# Nanobody variants against the bacterial ribonuclease VapC

The nanobody covered a largely helical face of VapC and the loops beside it, where hydrophobic side chains lay among arginines and acidic residues. All structures and binding effects here were computed, not observed.

Target sequence: MVALPDLVLDTHACIFALVAPHRLGRRARAAMRRVEQGRETAWIPAVVLAEVALLRELRRIDIGHADVRDALEEIPSLRFLPLDLPQLDEFVAAGAIREAFDRLIIAAARSVGAKLVTRDARIQESGLVQTVWD

Starting nanobody: QVQLQESGGGSVQAGGSLRLSCVASGSTSGLYVMDWYRQAPGKQRELVAGIIDDFDIDYGDFVKGRFTISRDNAKNTVYLQMDSLKPEDTAVYYCAANRFVRFLKLFTYWGHGTQVTVSS

In silico complex, binder last:
């Protein structure tokens, strides 16, 4: 049986799952519930954790690195994705994307053959990765 | 325990403006996710606007640039500026404050609601 592709969370999806799950799009919320139930795997890329930490330092959000780590420890199917060479190969290939964090997140999803959970219309329209939101 | 008090509702002619306020009191630390919802008679409650700290603002599709959400953290107050009001905007408007519980779980505090009536 062919396994379904894994998911990768962008920074908004990660933050929404923790502090505003009602703000997730319909299909994104359904996917996150399957992750919580252990029926699907979601990866949180290293750059997403870095961005959460930066947003907390800038006082843009109240949650931080520790809150993401707590979720990773609590939910087995929510997994940390370390930065590696396959991701950097995809990063080099995605030169059309100007925003570095967005480019690293797309690269993470491509490197593992995952769908990206994102509401970013530019990413959804790019065709660089399959996306989940509504 | 958190209490939410909306104000600023009322009646206005089409094309007019209203500014809603919602003041949070009680144990308000950690209530950085604030929303406005509305419910018209016979309809489901729907998101009008939401704000997460200084991170994110979102609006319902029907807003189309007519409404602006903002907040004053020093006063624990969130605002909804409503411009170019239409009769279709007639509803009870509710303030909601959300507290993180755990992954995919919130506890939501609701205000009493404030009536907005737009006559043509």
């Amino acid at each position: 049986m062919v396994a379904l592709p894994d998911l990768v969370l962008d920074t908004h999806a990660c933050i929404f799952a923790l502090v505003a799950p009602h703000r997730l799009g319909r299909r994104a919320r359904a996917a996150m519930r399957r992750v919580e139930q252990g029926r699907e795997t979601a990866w949180i890329p290293a750059v997403v954790l870095a961005e959460v930490a930066l947003l907390r330092e800038l006082r843009r959000i109240d949650i931080g690195h520790a809150d993401v780590r707590d979720a990773l420890e609590e939910i087995p199917s929510l997994r940390f994705l370390p930065l590696d060479l396959p991701q950097l190969d995809e990063f080099v290939a995605a030169g059309a994307i100007r925003e570095a964090f967005d480019r690293l997140i797309i690269a993470a999803a491509r490197s593992v053959g995952a769908k990206l959970v994102t509401r970013d219309a530019r990413i959804q329209e790019s065709g660089l990765v399959q996306t989940v939101w509504d | 325990q958190v209490q939410l008090q909306e104000s600023g509702g009322g009646s206005v002619q089409a094309g007019g403006s209203l500014r809603l306020s919602c003041v949070a009191s009680g144990s308000t630390s950690g209530l950085y996710v604030m929303d406005w919802y509305r419910q018209a008679p016979g309809k489901q409650r729907e998101l009008v606007a939401g704000i997460i700290d200084d991170f994110d603002i979102d609006y319902g599709d029907f807003v189309k640039g007519r409404f602006t959400i903002s907040r004053d953290n020093a006063k624990n107050t969130v605002y909804l500026q409503m411009d170019s009001l239409k009769p279709e905007d007639t509803a009870v408007y509710y303030c909601a404050a959300n507290r993180f519980v755990r992954f995919l779980k919130l506890f939501t505090y609701w205000g009493h609601g404030t009536q907005v009536t737009v006559s043509s």

Numbering runs sequentially along each chain, without an antibody scheme. Every change was made in the binder, on the best design so far.

## F55N and D56M

In CDR2, F55 lay against target H12, I15, L55 and I61, while D56 formed salt bridges with target R23 and R119. The prediction was that F55N and D56M would make binding far weaker. No reliable pose emerged, perhaps because a hydrophobic anchor and a charge pairing disappeared together.

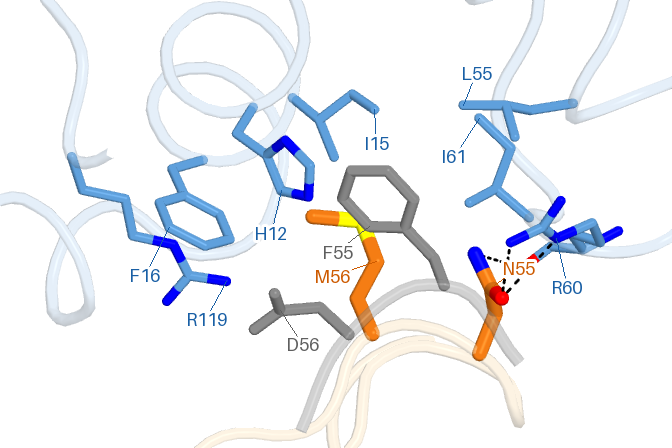
F55N and D56M near target H12, I15, L55, I61 and R119, with old side chains gray, new ones orange and target residues blue. Here and below, any dashes link polar atoms that lie close in one sampled model; the text goes by what most predictions agree on, which may be fewer bonds.

## D56Q and D58Q

Both aspartates paired with target R23 and R119. With D56Q and D58Q, the variant was a weaker predicted binder. The glutamines still reached R23 but neither engaged R119, suggesting that neutral amides served this basic patch less well.

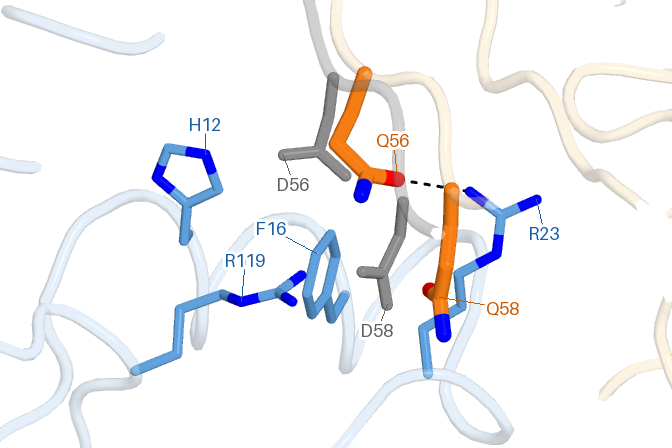
D56Q and D58Q with target H12, F16, R23 and R119.

## N98H and L106P

In CDR3, N98 grazed target H22, and L106 rested on target V19, P21 and H22. Predicted affinity with N98H and L106P was higher, and both were kept. H98 now packed against H22 while P106 retained V19 and P21. The histidine ring may have fitted better, or proline may have stiffened the loop.

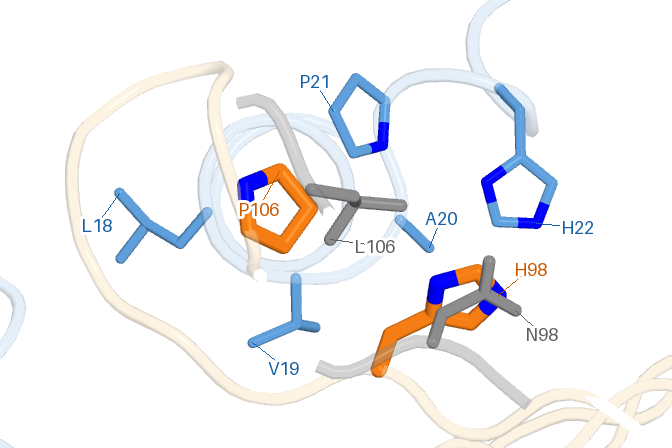
N98H and L106P with target V19, P21 and H22.

## I52Q, H98Q and P106V

I52 contacted target F16 and R23, H98 met target H22, and P106 covered target V19 and P21. With I52Q, H98Q and P106V, the complex was expected to be much less stable. The binder could not be placed with confidence, possibly because packing was disturbed in CDR2 and CDR3 at once.

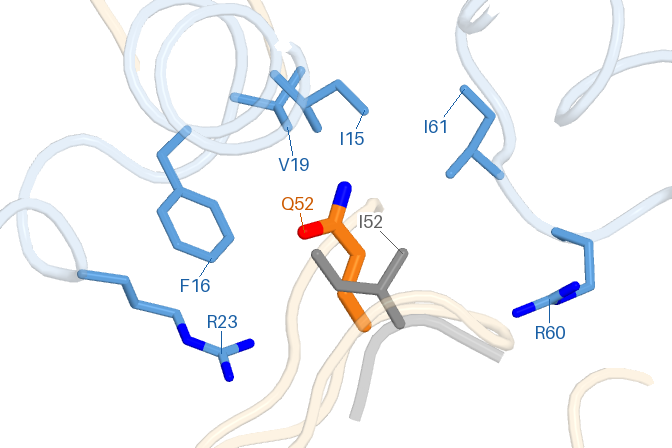
I52Q with target F16, V19 and R23.

## Y32P, D54Q and F100D

Y32 in CDR1 leaned on target D62, D54 on target R60, and F100 on target L18 and D67. Against Y32P, D54Q and F100D, the best design so far remained the better predicted binder. Q54 held R60, but P32 only brushed D62 and D100 had no lasting contact. An aspartate probably suited the neighborhood of D67 poorly.

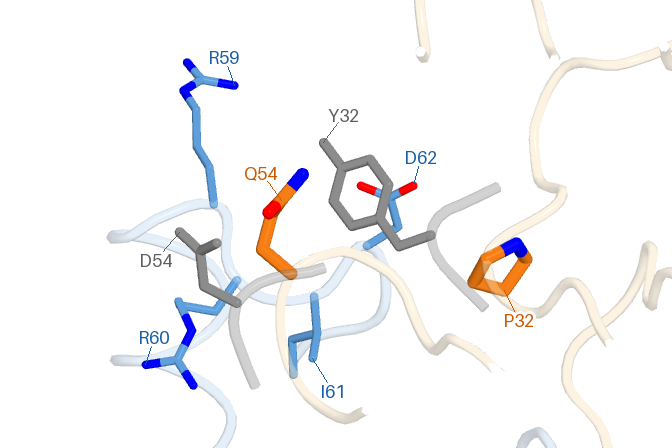
Y32P and D54Q with target R60, I61 and D62.

## Y32N, D53R and T108E

Y32 contacted target D62, D53 skimmed target R60, and T108 had no consistent partner. After Y32N, D53R and T108E, the modelled interface was more stable, and all three were carried forward. N32 touched target V19 and hydrogen-bonded to the D62 backbone, R53 lay along target R60, I61 and D62, and E108 stayed clear. Replacing an acid with a base near D62 may have helped.

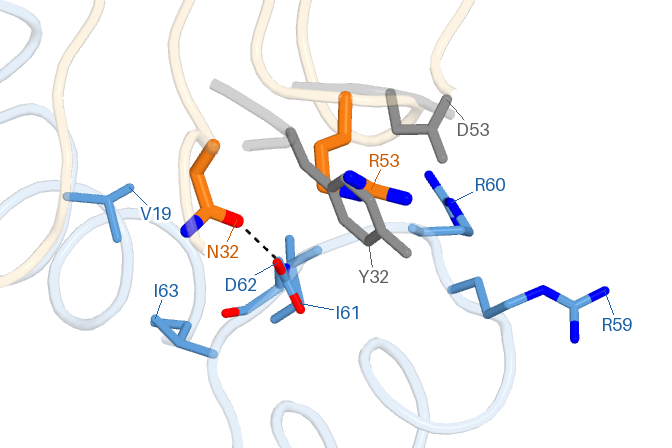
Y32N and D53R with target V19, R60, I61 and D62.

## D56S, F103Y and K105Y

D56 paired with target R23 and R119, F103 nestled among target A17, M32, E36, I75 and L78, and K105 paired with E36. D56S, F103Y and K105Y left predicted binding about the same and were not adopted. S56 hydrogen-bonded to both arginines, Y103 added a hydrogen bond to the M32 backbone, and Y105 rested on E36. These contacts may have offset the lost salt bridges.

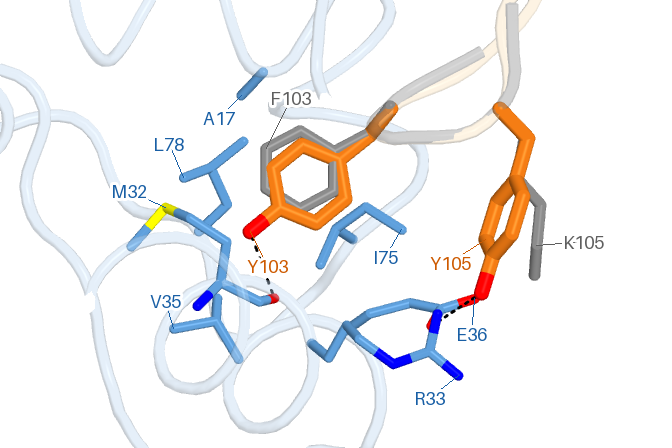
F103Y and K105Y with target A17, M32, E36, I75 and L78.

## S29E, L31R and F100T

S29 and L31 just reached target D62, while F100 covered target L18, I63 and D67. The variant with S29E, L31R and F100T was computed to be a weaker binder. E29 and R31 offered little contact, and T100 only grazed target L18 and V19. Binder G30 and N32 lost their hydrogen bonds to D62, a possible cause.

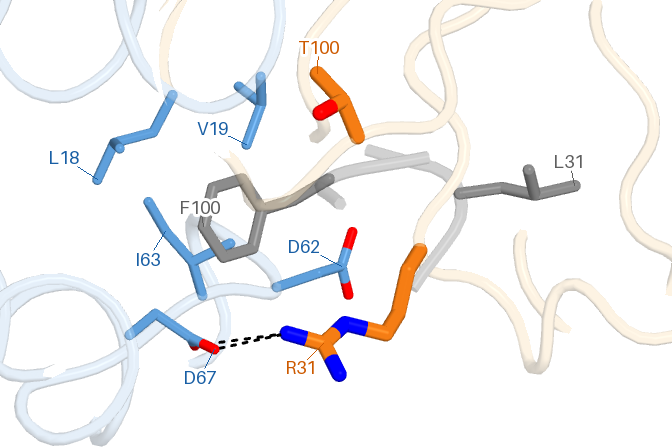
L31R and F100T with target L18, V19, D62, I63 and D67.

## L31I and F100G

L31 brushed target D62, and F100 lay over target L18, I63 and D67. Predicted affinity with L31I and F100G was similar, so neither was kept from this variant. I31 and G100 made little or no contact, but binder V101 took over all three of the phenylalanine's partners, apparently compensating for the ring.

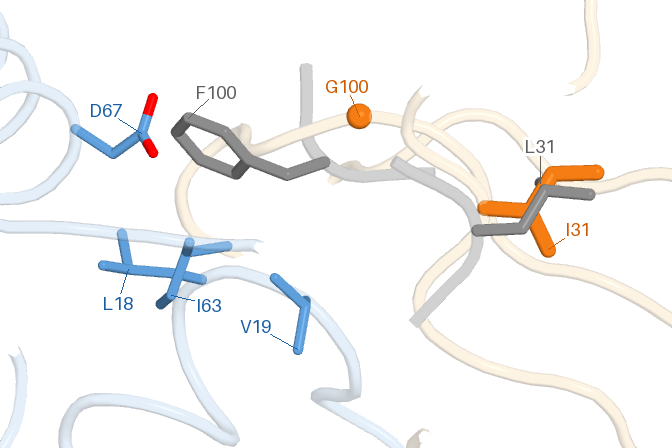
L31I and F100G with target L18, V19, I63 and D67.

## R53Y and F100K

R53 ran along target R60, I61 and D62, and F100 contacted target L18, I63 and D67. With R53Y and F100K, the modelled complex was less stable. K100 kept that packing and gained a salt bridge to D67, but Y53 left R60, as did a backbone hydrogen bond from binder D54. Those losses may have outweighed the gain.

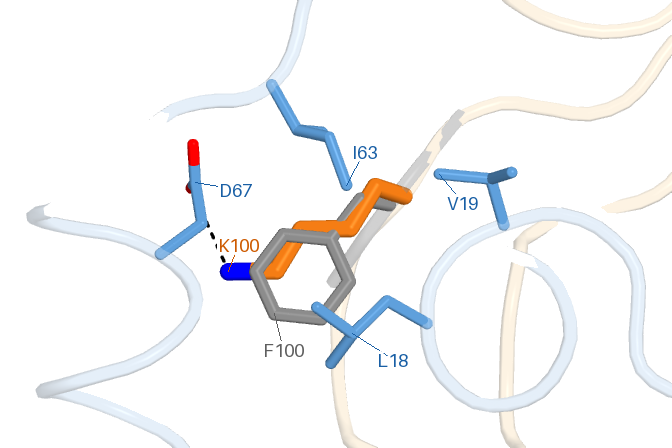
F100K with target L18, V19, I63 and D67.

## D54W and L104D

D54 bonded to target R60 through its backbone. L104 did likewise with target A17 and packed against target M32, R33 and E36. The best design so far was predicted to bind far better than the variant with D54W and L104D. No dependable pose was found. A carboxylate beside M32 and E36 was plausibly costly, though the bulky tryptophan could also have interfered.

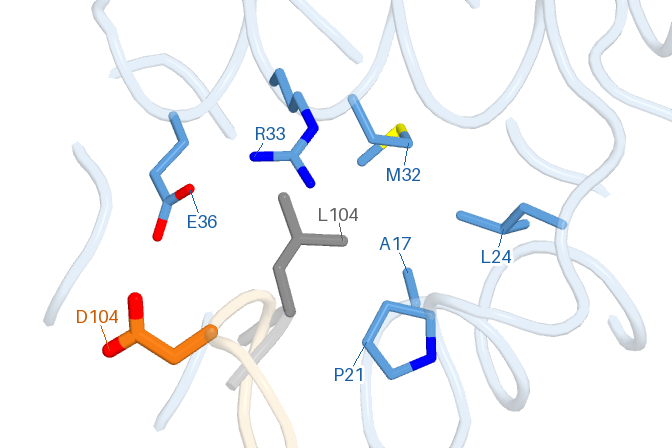
L104D with target A17, M32, R33 and E36.

## D35E and F100H

D35 hydrogen-bonded to target H22 and paired with target R23, while F100 covered target L18, I63 and D67. After D35E and F100H, the modelled interface was about as stable as before, and neither was retained. E35 preserved both interactions, and H100 kept the packing while bonding to the L18 backbone. The similar chemistry probably explained the similar result.

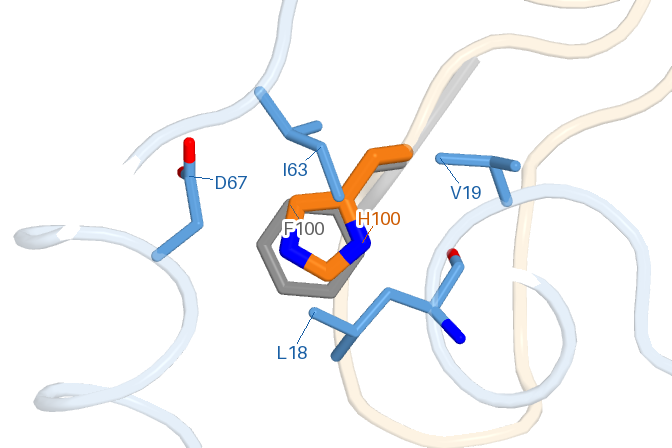
F100H with target L18, V19, I63 and D67.

## R53M and L104P

R53 contacted target R60, I61 and D62, and L104 sat among target A17, M32, R33 and E36. R53M and L104P were predicted to make binding much weaker. M53 kept I61 and D62, but P104 lost all steady contact. Proline lacks a backbone NH, which may have helped undo the pairing with A17.

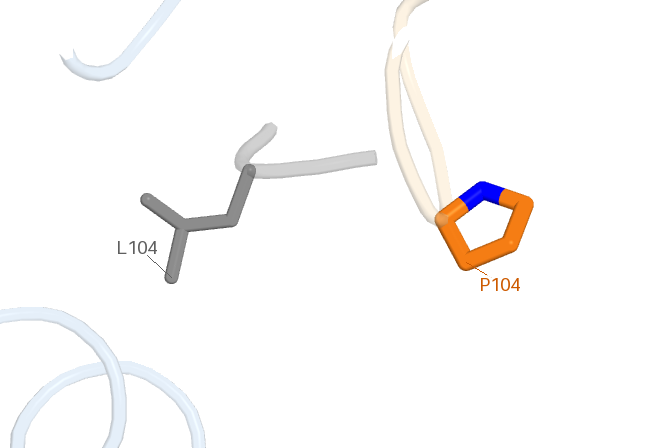
L104P with the old binder laid onto the new pose, where no target residue was close enough to draw.

## N32Y and H98N

N32 touched target V19 and bonded to the target D62 backbone, and H98 packed on target H22. Restoring the starting residues through N32Y and H98N gave a far weaker predicted binder. Y32 touched V19, D62 and target I63 without that bond, and N98 left H22. Binder D54 and F55 also lost their backbone pairing with target R60, so the disturbance seemed to spread.

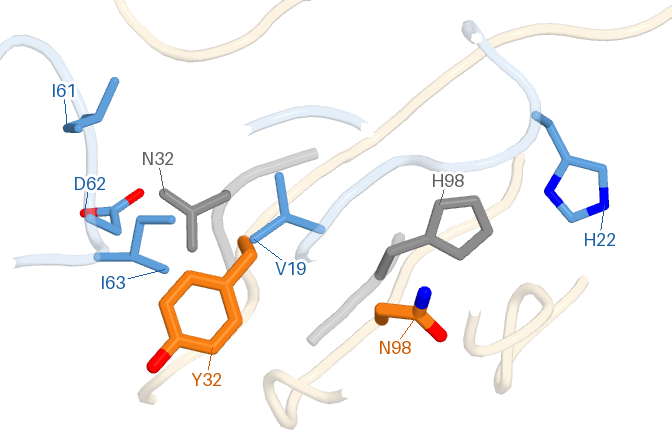
N32Y and H98N with target V19, H22, D62 and I63.

## F100G and V101A

F100 covered target L18, I63 and D67, while V101 had no persistent contact. Predicted affinity with F100G and V101A was higher, and both were kept. G100 made only light contact, but A101 settled on I63 and D67, binder R102 paired backbones with L18, and binder F103 gained target L18 and V35. The smaller pair may have let CDR3 sit closer, since F100G alongside L31I, with V101 intact, had brought no clear gain.

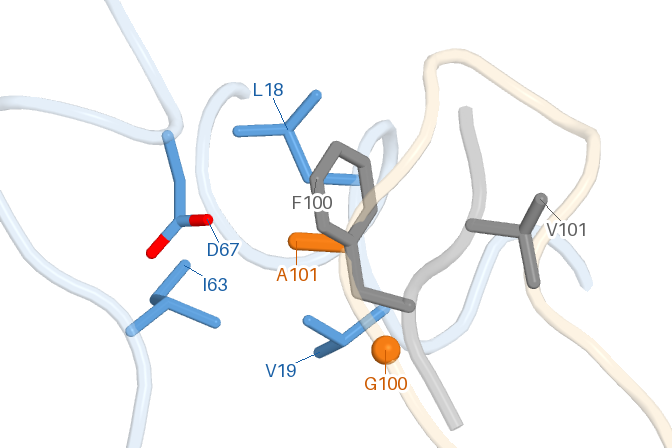
F100G and V101A with target L18, V19, I63 and D67.

## S29D, R53Y and L104I

S29 skimmed target D62, R53 contacted target I61 and D62, and L104 met target A17, M32, R33 and E36. With S29D, R53Y and L104I, the complex was expected to be less stable. D29 had no steady partner, Y53 added target R60, and I104 kept its bond to A17 but lost R33. Isoleucine's shape or the missing positive charge near D62 may have mattered, though the contacts did not settle which.

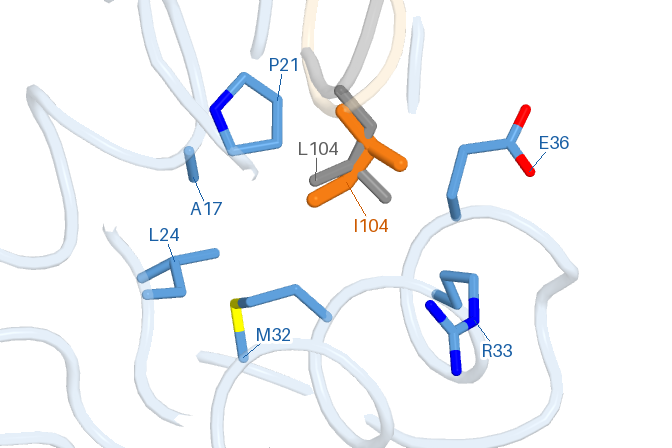
L104I with target A17, M32, R33 and E36.

## The resulting design

The best design overall carried Y32N, D53R, N98H, F100G, V101A, L106P and T108E. It was predicted to bind far better than the starting nanobody, with a confidently modelled interface.

Final sequence: QVQLQESGGGSVQAGGSLRLSCVASGSTSGLNVMDWYRQAPGKQRELVAGIIRDFDIDYGDFVKGRFTISRDNAKNTVYLQMDSLKPEDTAVYYCAAHRGARFLKPFEYWGHGTQVTVSS

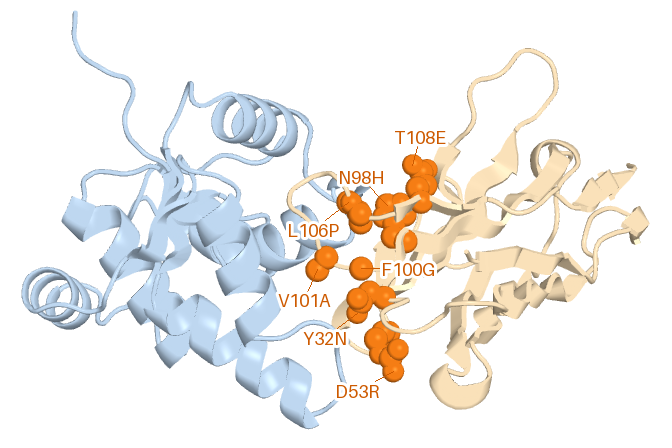
The whole final complex, with the target pale blue, the binder pale orange and side chains that differ from the start as orange spheres.

## What this target wants from a binder

The predictions favored hydrophobic anchors: binder I52 on target F16, F55 against target I15, L55 and I61, an aromatic ring at 103 near target M32, I75 and L78, and leucine at 104 with its backbone paired to target A17. Along target V19 to H22, they favored binder H98 and P106, and over target L18, I63 and D67, the small pair G100 and A101.

Polar contacts completed the interface. The predictions favored binder N32 and R53 along target I61 and D62, an acid at 35 for target H22 and R23, and aspartate at 56 for target R23 and R119, although serine was tolerated there alongside other changes.

They disfavored variants that made 52 or 55 polar, put glutamine at both 56 and 58, placed an acid at 100, or replaced R53, H98 or L104. Because the changes always came in groups, these preferences remained inferences about combinations.